# Minibinder interface with 7,8-dihydroneopterin aldolase

The target is 7,8-dihydroneopterin aldolase from Bacteroidota.

Target sequence: MTSRIAIQNMQFHGFHGCLPEEAVIGTTYTVCVEFVFDIKTAAHNDSLEDTIDYGEVFDICKTVMLQRQKLIETVACKMFESLKKRFVMAQSIQLKLCKWHPPIDGPVEQACIILNT

Starting binder: MEEYFEKLLKLSIAFPKAENDPELLKDIIDDLEEVFEEIEDKVSKKSRKKIKSRFKELKEAFKKADDPKDFFKVAHEFRKVLFEMVRDLRKLEQ

In silico complex, binder last:
């Protein structure tokens, strides 16, 4: 059996971006994180200690999100490195960070950074 | 001026929660227009005219909105109004 743990569409309000207006009003950011992780021990023991705690994943993402950056690339890289450092037991990690309603001249729903181990 | 920036920030935070709630979306748009009414005598005549035109476009987008794709257009127009109001208020501080 192979298994993945996914924390989907964690929502944050953030102030990232190069425009001064962005630092004032911010926008919505969503984060999806997936781990390739063997869940057999956790499922057998029914124990939070044996799995990836999605509450802890959320808190890591929140902490990085609170640190205003100009580029969402910087946010994504910092978040990804923090997740890698904490969850060394994961076989692989995928992160998708999306900035909603980026302030460009055309109608764009979101701009995303996708990182994989 | 911080009071107005805080009101605009609160609206920016609240807007995504209204994605499929037309009554909440109308309330948020009305609240944005109330902030504009509070500042319109403080901004230039040119800024006032431009923002009023943006509100017309926003209200038209809202009136036509029927599915998730339409909310995307409403969001785009709403953010345009927000950005222009913030920019014009920042000019008053300078």

All structures and outcomes here are computed predictions, untested by experiment.

## Helix 4 and the target's loops

The first design swaps F to Y at position 72, H to V at 76, F to K at 83 and R to V at 90, all in binder helix 4. F72 touches the target's P107 and E109, H76 its G106 and P107, F83 its L19, E21, E22, I25 and P103, and R90 its P20. The modelled interface deteriorates sharply. No reliable pose emerges, though burying a charge at 83 is a plausible cause.

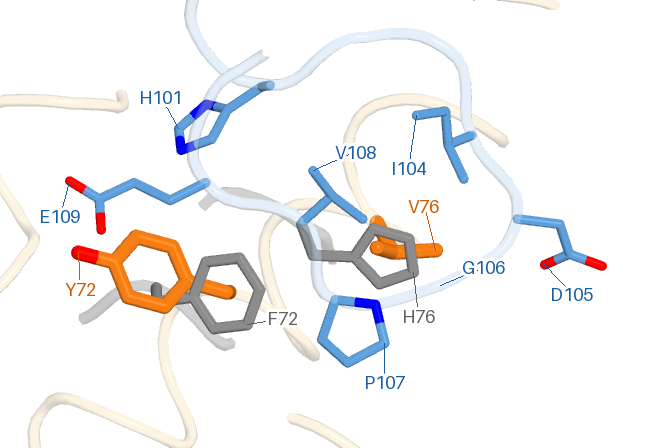
H to V at 76 and F to Y at 72 near target G106, P107 and E109, with old side chains gray, new ones orange and target residues blue. In every panel, a dashed line is a polar contact in that particular model; the text follows the consensus of the predictions, so the two can differ.

Next come K to R at position 7, F to W at 72 and K to L at 80. Of these, only F72 steadily touches the target. The design underperforms in silico. W72 keeps the same partners and binder P16 gains the target's W100, so the contacts offer no explanation.

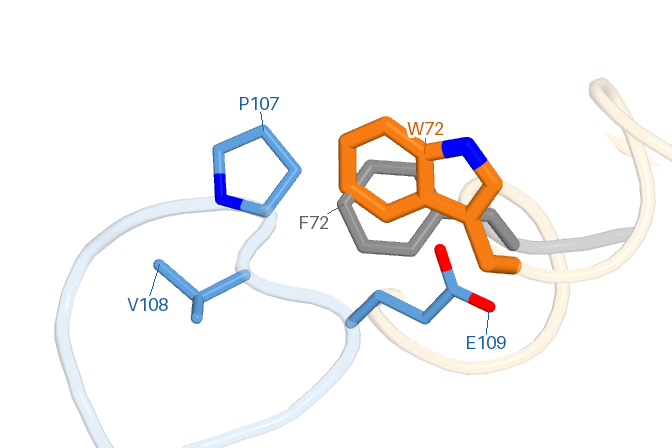
F to W at 72 beside target P107, V108 and E109.

Another design swaps F to A at positions 5 and 72, H to M at 76 and R to Y at 79. In helix 1, F5 rests on the target's V24, while R79 hydrogen-bonds to the target's G26 backbone and touches T27 and H101. Predicted binding is about unchanged. The alanines reach less and the G26 bond goes, but M76 adds the target's D105, which also forms a salt bridge with binder K80. Gains may offset losses; the starting sequence remains the working design.

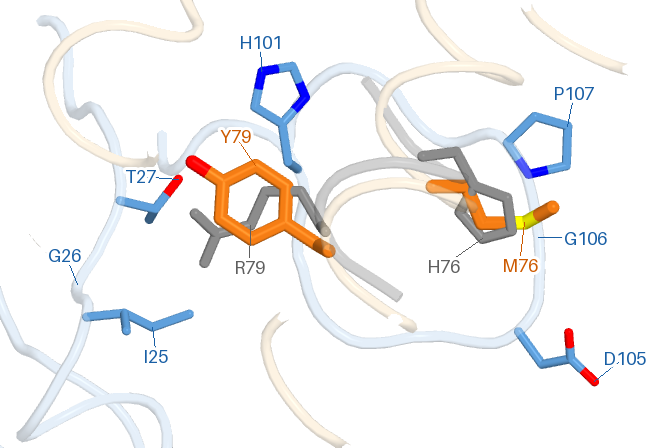
H to M at 76 and R to Y at 79 near target I25, H101, D105 and P107.

## Around the target's I25 and G26

L to Q at position 9 and S to I at 12 accompany H to Y at 76. L9 lies against the target's F15 and I25, and S12 hydrogen-bonds to the target backbone at I25 and G26. The set is predicted to impair binding. Y76 bonds to the target's D105, but Q9 loses F15, and neither I12 nor R79 bonds to G26. Isoleucine has no hydroxyl, which probably leaves that backbone short of partners.

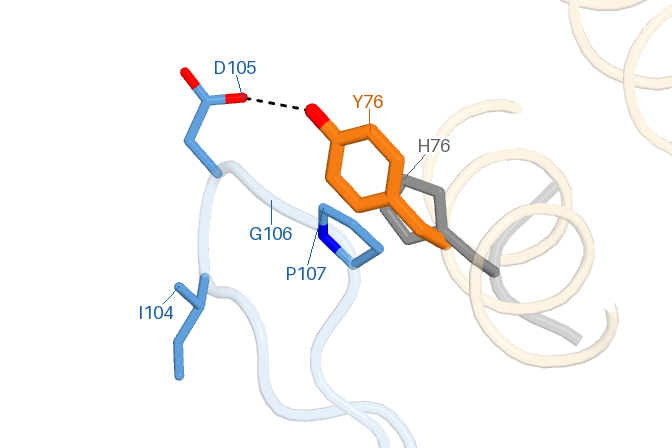
H to Y at 76 beside target D105, G106 and P107.

The next swaps are I to L at position 13, F to R at 72, R to I at 79 and R to E at 87. I13 touches the target's H13, and R87 its E21. This design underperforms badly in silico. With no dependable pose, one can only suspect that E87 repels the target's E21 and that I79 strands the G26 backbone.

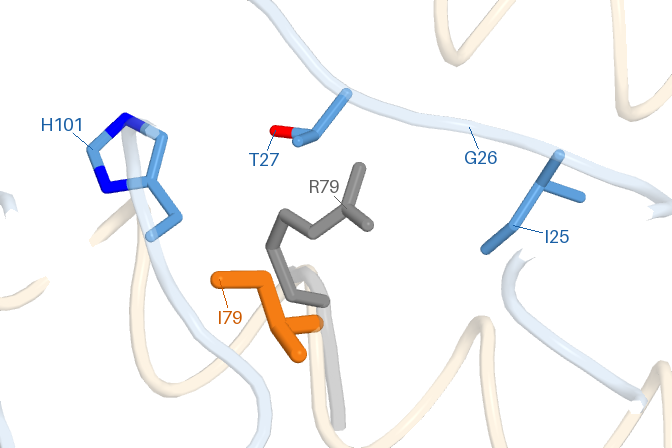
R to I at 79, laid onto the earlier design's pose, near target G26, T27 and H101.

H to W at position 76, R to A at 79 and F to K at 83 alter the binder's contacts with the target's P107, G26 and I25, respectively. They are predicted to diminish binding greatly. W76 and K83 find backbone hydrogen bonds, but A79 retains only the target's H101, and K83 abandons L19, E22, I25 and P103. The new bonds probably cannot replace that packing.

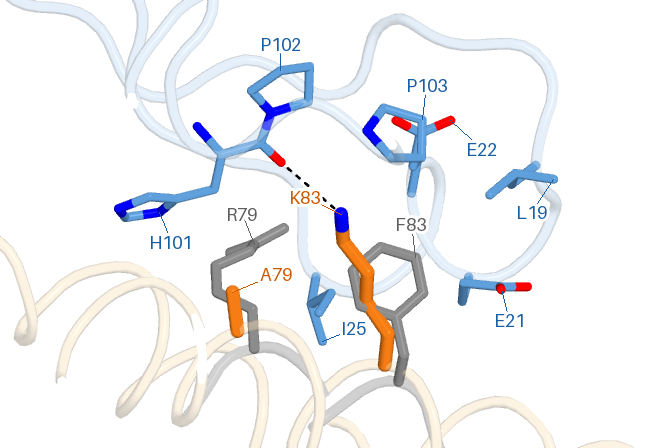
F to K at 83 and R to A at 79 near target E21, I25, H101 and P103.

L to Y at position 9 and F to L at 83 change residues flanking the target's I25, while A to G at 75 removes a methyl touching its H101. The modelled interface deteriorates. Y9 keeps its partners, G75 only grazes H101, and L83 loses the target's L19 and E22. Thinner packing may contribute, but the swaps cannot be separated.

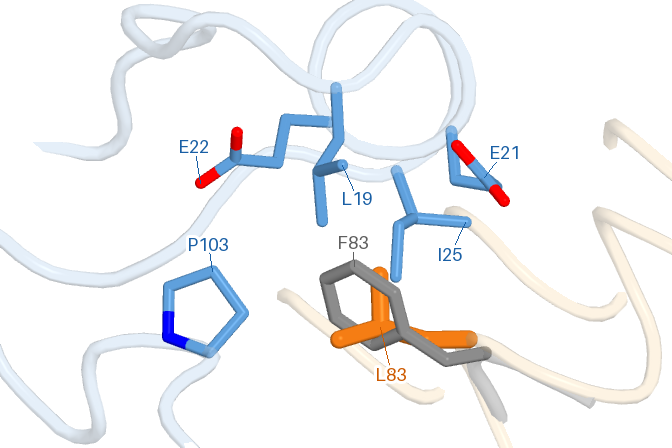
F to L at 83 near target L19, E21, E22, I25 and P103.

A further design swaps L to K at position 9, P to V at 16, A to V at 75 and R to W at 79. P16 only brushes the target's T28, while A75 and R79 both meet its H101. Predicted binding is severely impaired. V16 settles on T28, but K9 leaves the target's I25, and both S12 and position 79 lose their G26 bonds. Charge and bulk may disturb this snug region.

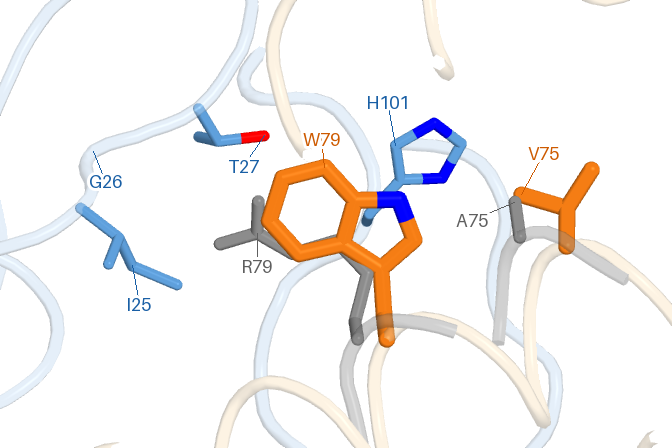
R to W at 79 and A to V at 75 near target G26, T27 and H101.

L to M at position 9, S to N at 12 and F to Y at 83 all replace residues touching the target's I25. The modelled interface deteriorates markedly. M9 adds the target's H13, but N12 misses the I25 backbone bond, Y83 loses L19 and E22, and R79 shifts its bond from G26 to H101. The longer side chains may displace the binder.

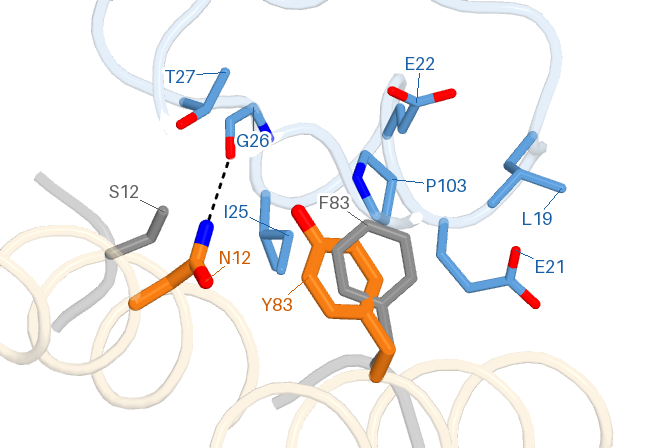
F to Y at 83 and S to N at 12 near target E21, I25, G26 and P103.

## The target's H101 and neighbouring loop

A to G at position 75, R to Q at 79 and K to L at 80 come together. A75 touches the target's H101, R79 bonds to its G26, and K80 has no lasting partner. The combination outperforms in silico, and all three swaps enter the working design. Q79 keeps the G26 bond, binder P16 gains the target's T28 and W100, and F72 trades P107 for W100. A shorter, neutral donor may fit better at 79, though no design isolates it.

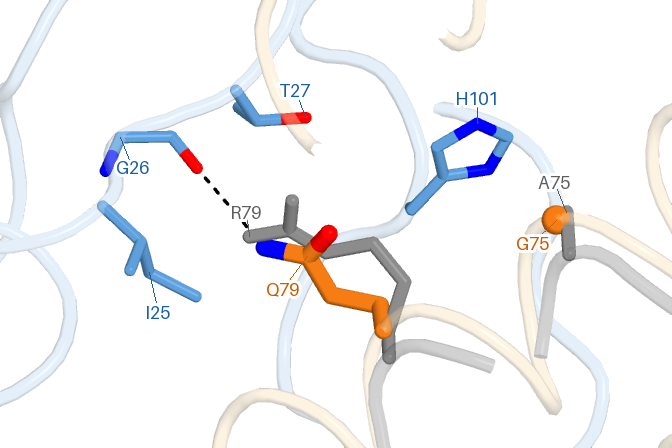
R to Q at 79 and A to G at 75 near target G26, T27 and H101.

On this background come I to H at position 13, P to T at 16 and H to N at 76. I13 touches the target's H13, P16 its T28 and W100, and H76 now bonds to its G106 backbone. The swaps are predicted to impair binding heavily. T16 bonds to the target's Q11, H13 and T28, and N76 to H101 and V108, but F72 loses W100, H101 and Q110. Polar groups must shed water to bind, so these bonds may not repay the lost packing.

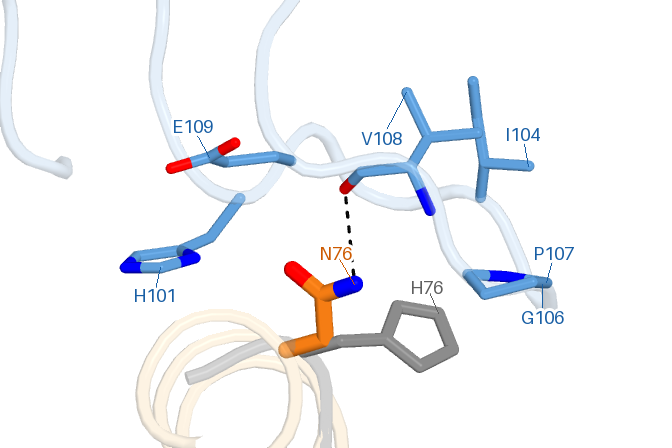
H to N at 76 near target H101, G106, P107 and V108.

The following design swaps K to E at position 69, F to W at 72, K to R at 73 and F to I at 83. K69 grazes the target's E109, F72 touches its W100, H101, E109 and Q110, K73 is free, and F83 spans its L19, E21, E22, I25 and P103. The set is predicted to boost binding and becomes the working design. W72 covers the target's P107, V108 and E109, and I83 holds E21, I25 and P103. Binder E19 bonds to H101 and L80 reaches P103, suggesting a better overall fit. W72 also appeared in an unfavourable design, so context seems to matter.

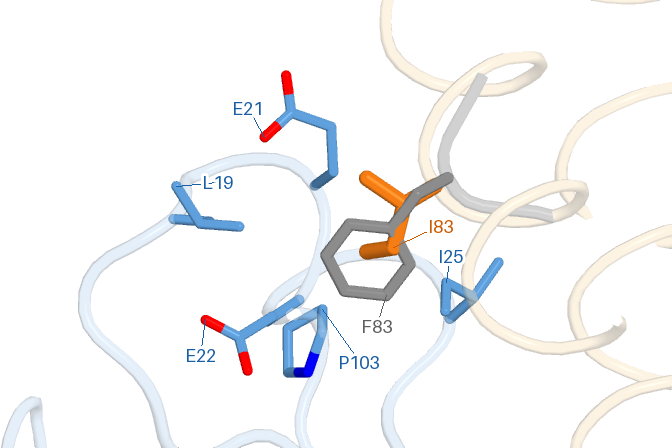
F to I at 83 near target E21, I25 and P103.

## The target's F15 and short helix

L to F at position 9, L to M at 80 and R to S at 87 replace residues contacting the target's F15, P103 and E21, respectively. The design underperforms in silico. F9 keeps its partners and M80 adds the target's I104 and D105, but S87 offers E21 a hydrogen bond where arginine made a salt bridge. That change, or binder E19 losing H101, may be responsible.

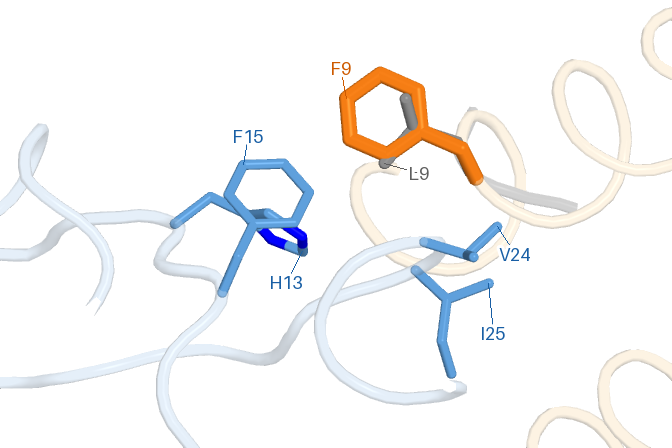
L to F at 9 near target F15 and I25.

L to F at position 9 recurs with W to D at 72, H to Q at 76 and I to Y at 83. W72 and H76 cover the target loop around P107, while L9 and I83 meet its I25. A steep fall in binding is predicted. Q76 gains backbone bonds and Y83 adds the target's E22, but D72 sits near its E109 and S12 loses the G26 bond. Repulsion between the acids is a likely contributor.

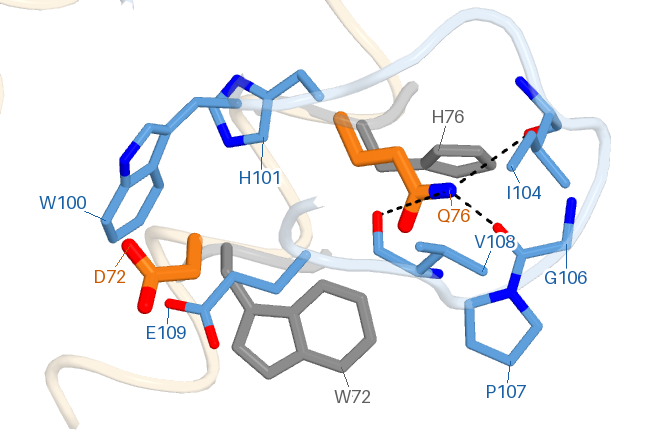
H to Q at 76 and W to D at 72 near target H101, G106, P107 and E109.

Another set is F to P at position 5, L to I at 9, I to V at 83 and R to Q at 87, whose old residues touch the target's V24, F15, P103 and E21, respectively. The modelled interface deteriorates greatly. P5 hardly reaches V24, I9 leaves F15, V83 keeps only E21, and Q87 cannot form the salt bridge. Reduced hydrophobic cover probably matters, and proline may distort helix 1.

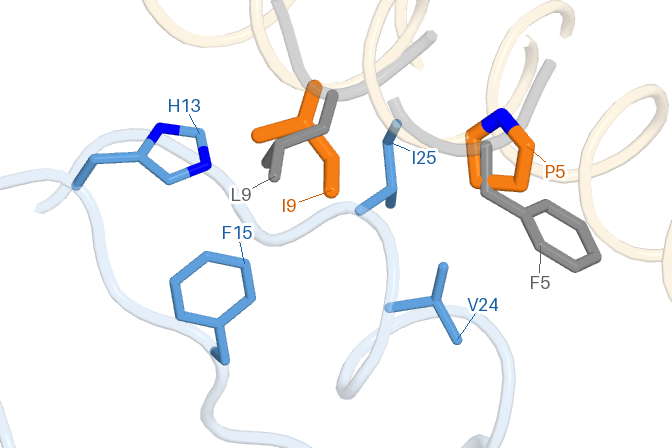
L to I at 9 and F to P at 5 near target F15, V24 and I25.

R to K at position 73, Q to Y at 79 and R to P at 87 follow. R73 skims the target's P107, Q79 bonds to its G26, and R87 pairs with its E21. This design underperforms by a wide margin in silico. Both polar links vanish, and binder V86 leaves the target's I25. Y79 was tolerated earlier, so suspicion falls partly on proline disrupting helix 4.

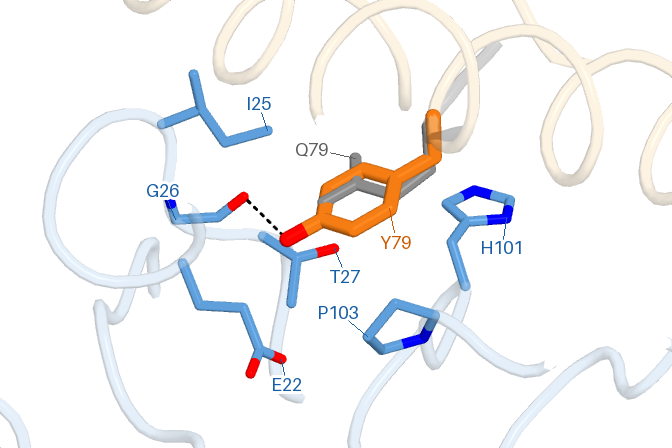
Q to Y at 79 near target G26, T27 and H101.

Next are P to M at position 16, E to Q at 19, I to M at 83 and R to K at 87, at sites touching the target's T28, H101, I25 and E21, respectively. They are predicted to diminish binding. M16 adds the target's H13, and M83 gains L19 and E22 but loses I25. Q19 drops the H101 bond and K87 forms no salt bridge, so wider reach apparently fails to compensate.

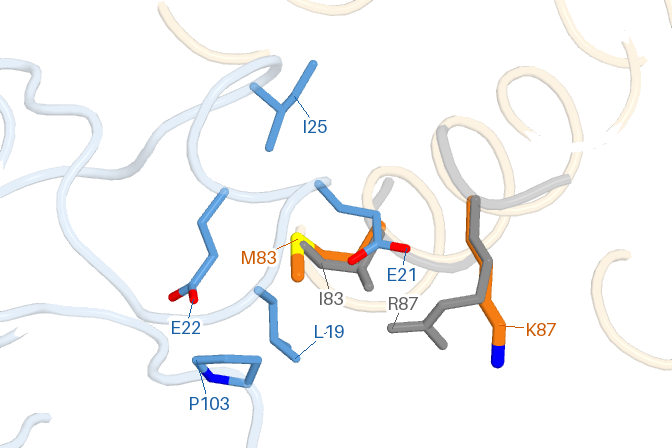
I to M at 83 and R to K at 87 near target L19, E21, E22 and I25.

Within helix 1, a design swaps F to L at position 5, L to F at 9, S to Q at 12 and F to M at 15. The old residues meet the target's V24, F15, I25 and H101, respectively. The modelled interface deteriorates. F9 adds the target's H13, but L5 scarcely reaches V24, Q12 bonds only to G26, and M15 loses steady contact. Looser packing is a plausible reason.

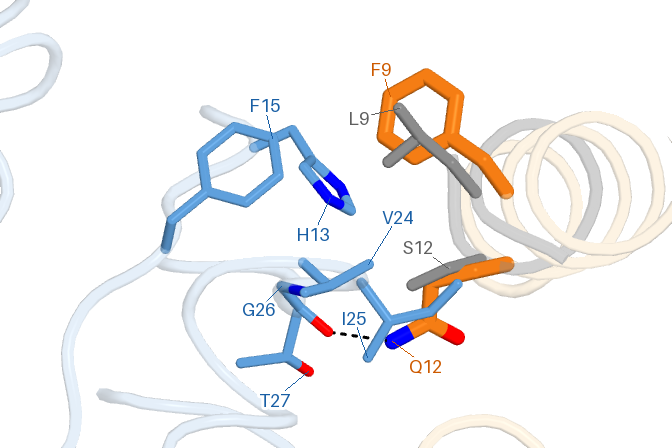
S to Q at 12 and L to F at 9 near target H13, F15, I25 and G26.

## What the target wants

The best design overall carries E69, W72, R73, G75, Q79, L80 and I83, and its predicted interface is confident.

Final binder: MEEYFEKLLKLSIAFPKAENDPELLKDIIDDLEEVFEEIEDKVSKKSRKKIKSRFKELKEAFKKADDPEDFWRVGHEFQLVLIEMVRDLRKLEQ

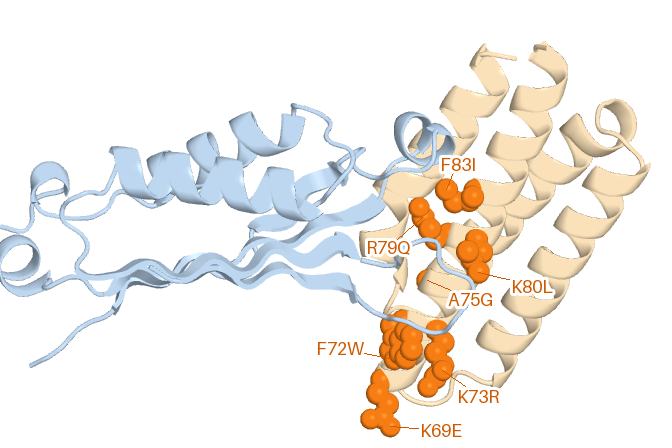
The final complex, with the target pale blue, the binder pale orange and side chains that differ from the start as orange spheres.

Every swap was tested in company, so individual preferences are inferred. The predictions favor hydrophobic cover over the target's F15, V24, I25 and P103, supplied by binder F5, L9, L80, L82, I83 and V86. Every design replacing L9 fares worse, and position 83 does best with isoleucine or phenylalanine.

They also favor well-placed polar groups: a small hydroxyl at binder position 12 for the target's I25 and G26 backbone, glutamine at 79 for G26, glutamate at 19 for H101, and arginine at 87 for E21. Binder R54 adds a salt bridge to the target's D105. Along the target's P107 loop, the best model places tryptophan at 72 and histidine at 76, although alanine and methionine there appear in a design with unchanged predicted binding.

The predictions argue against lysine at binder positions 9 and 83, larger residues at 12, acids facing the target's E21 or E109, new prolines in the contacting helices, and extra hydrogen bonds bought at the expense of packing.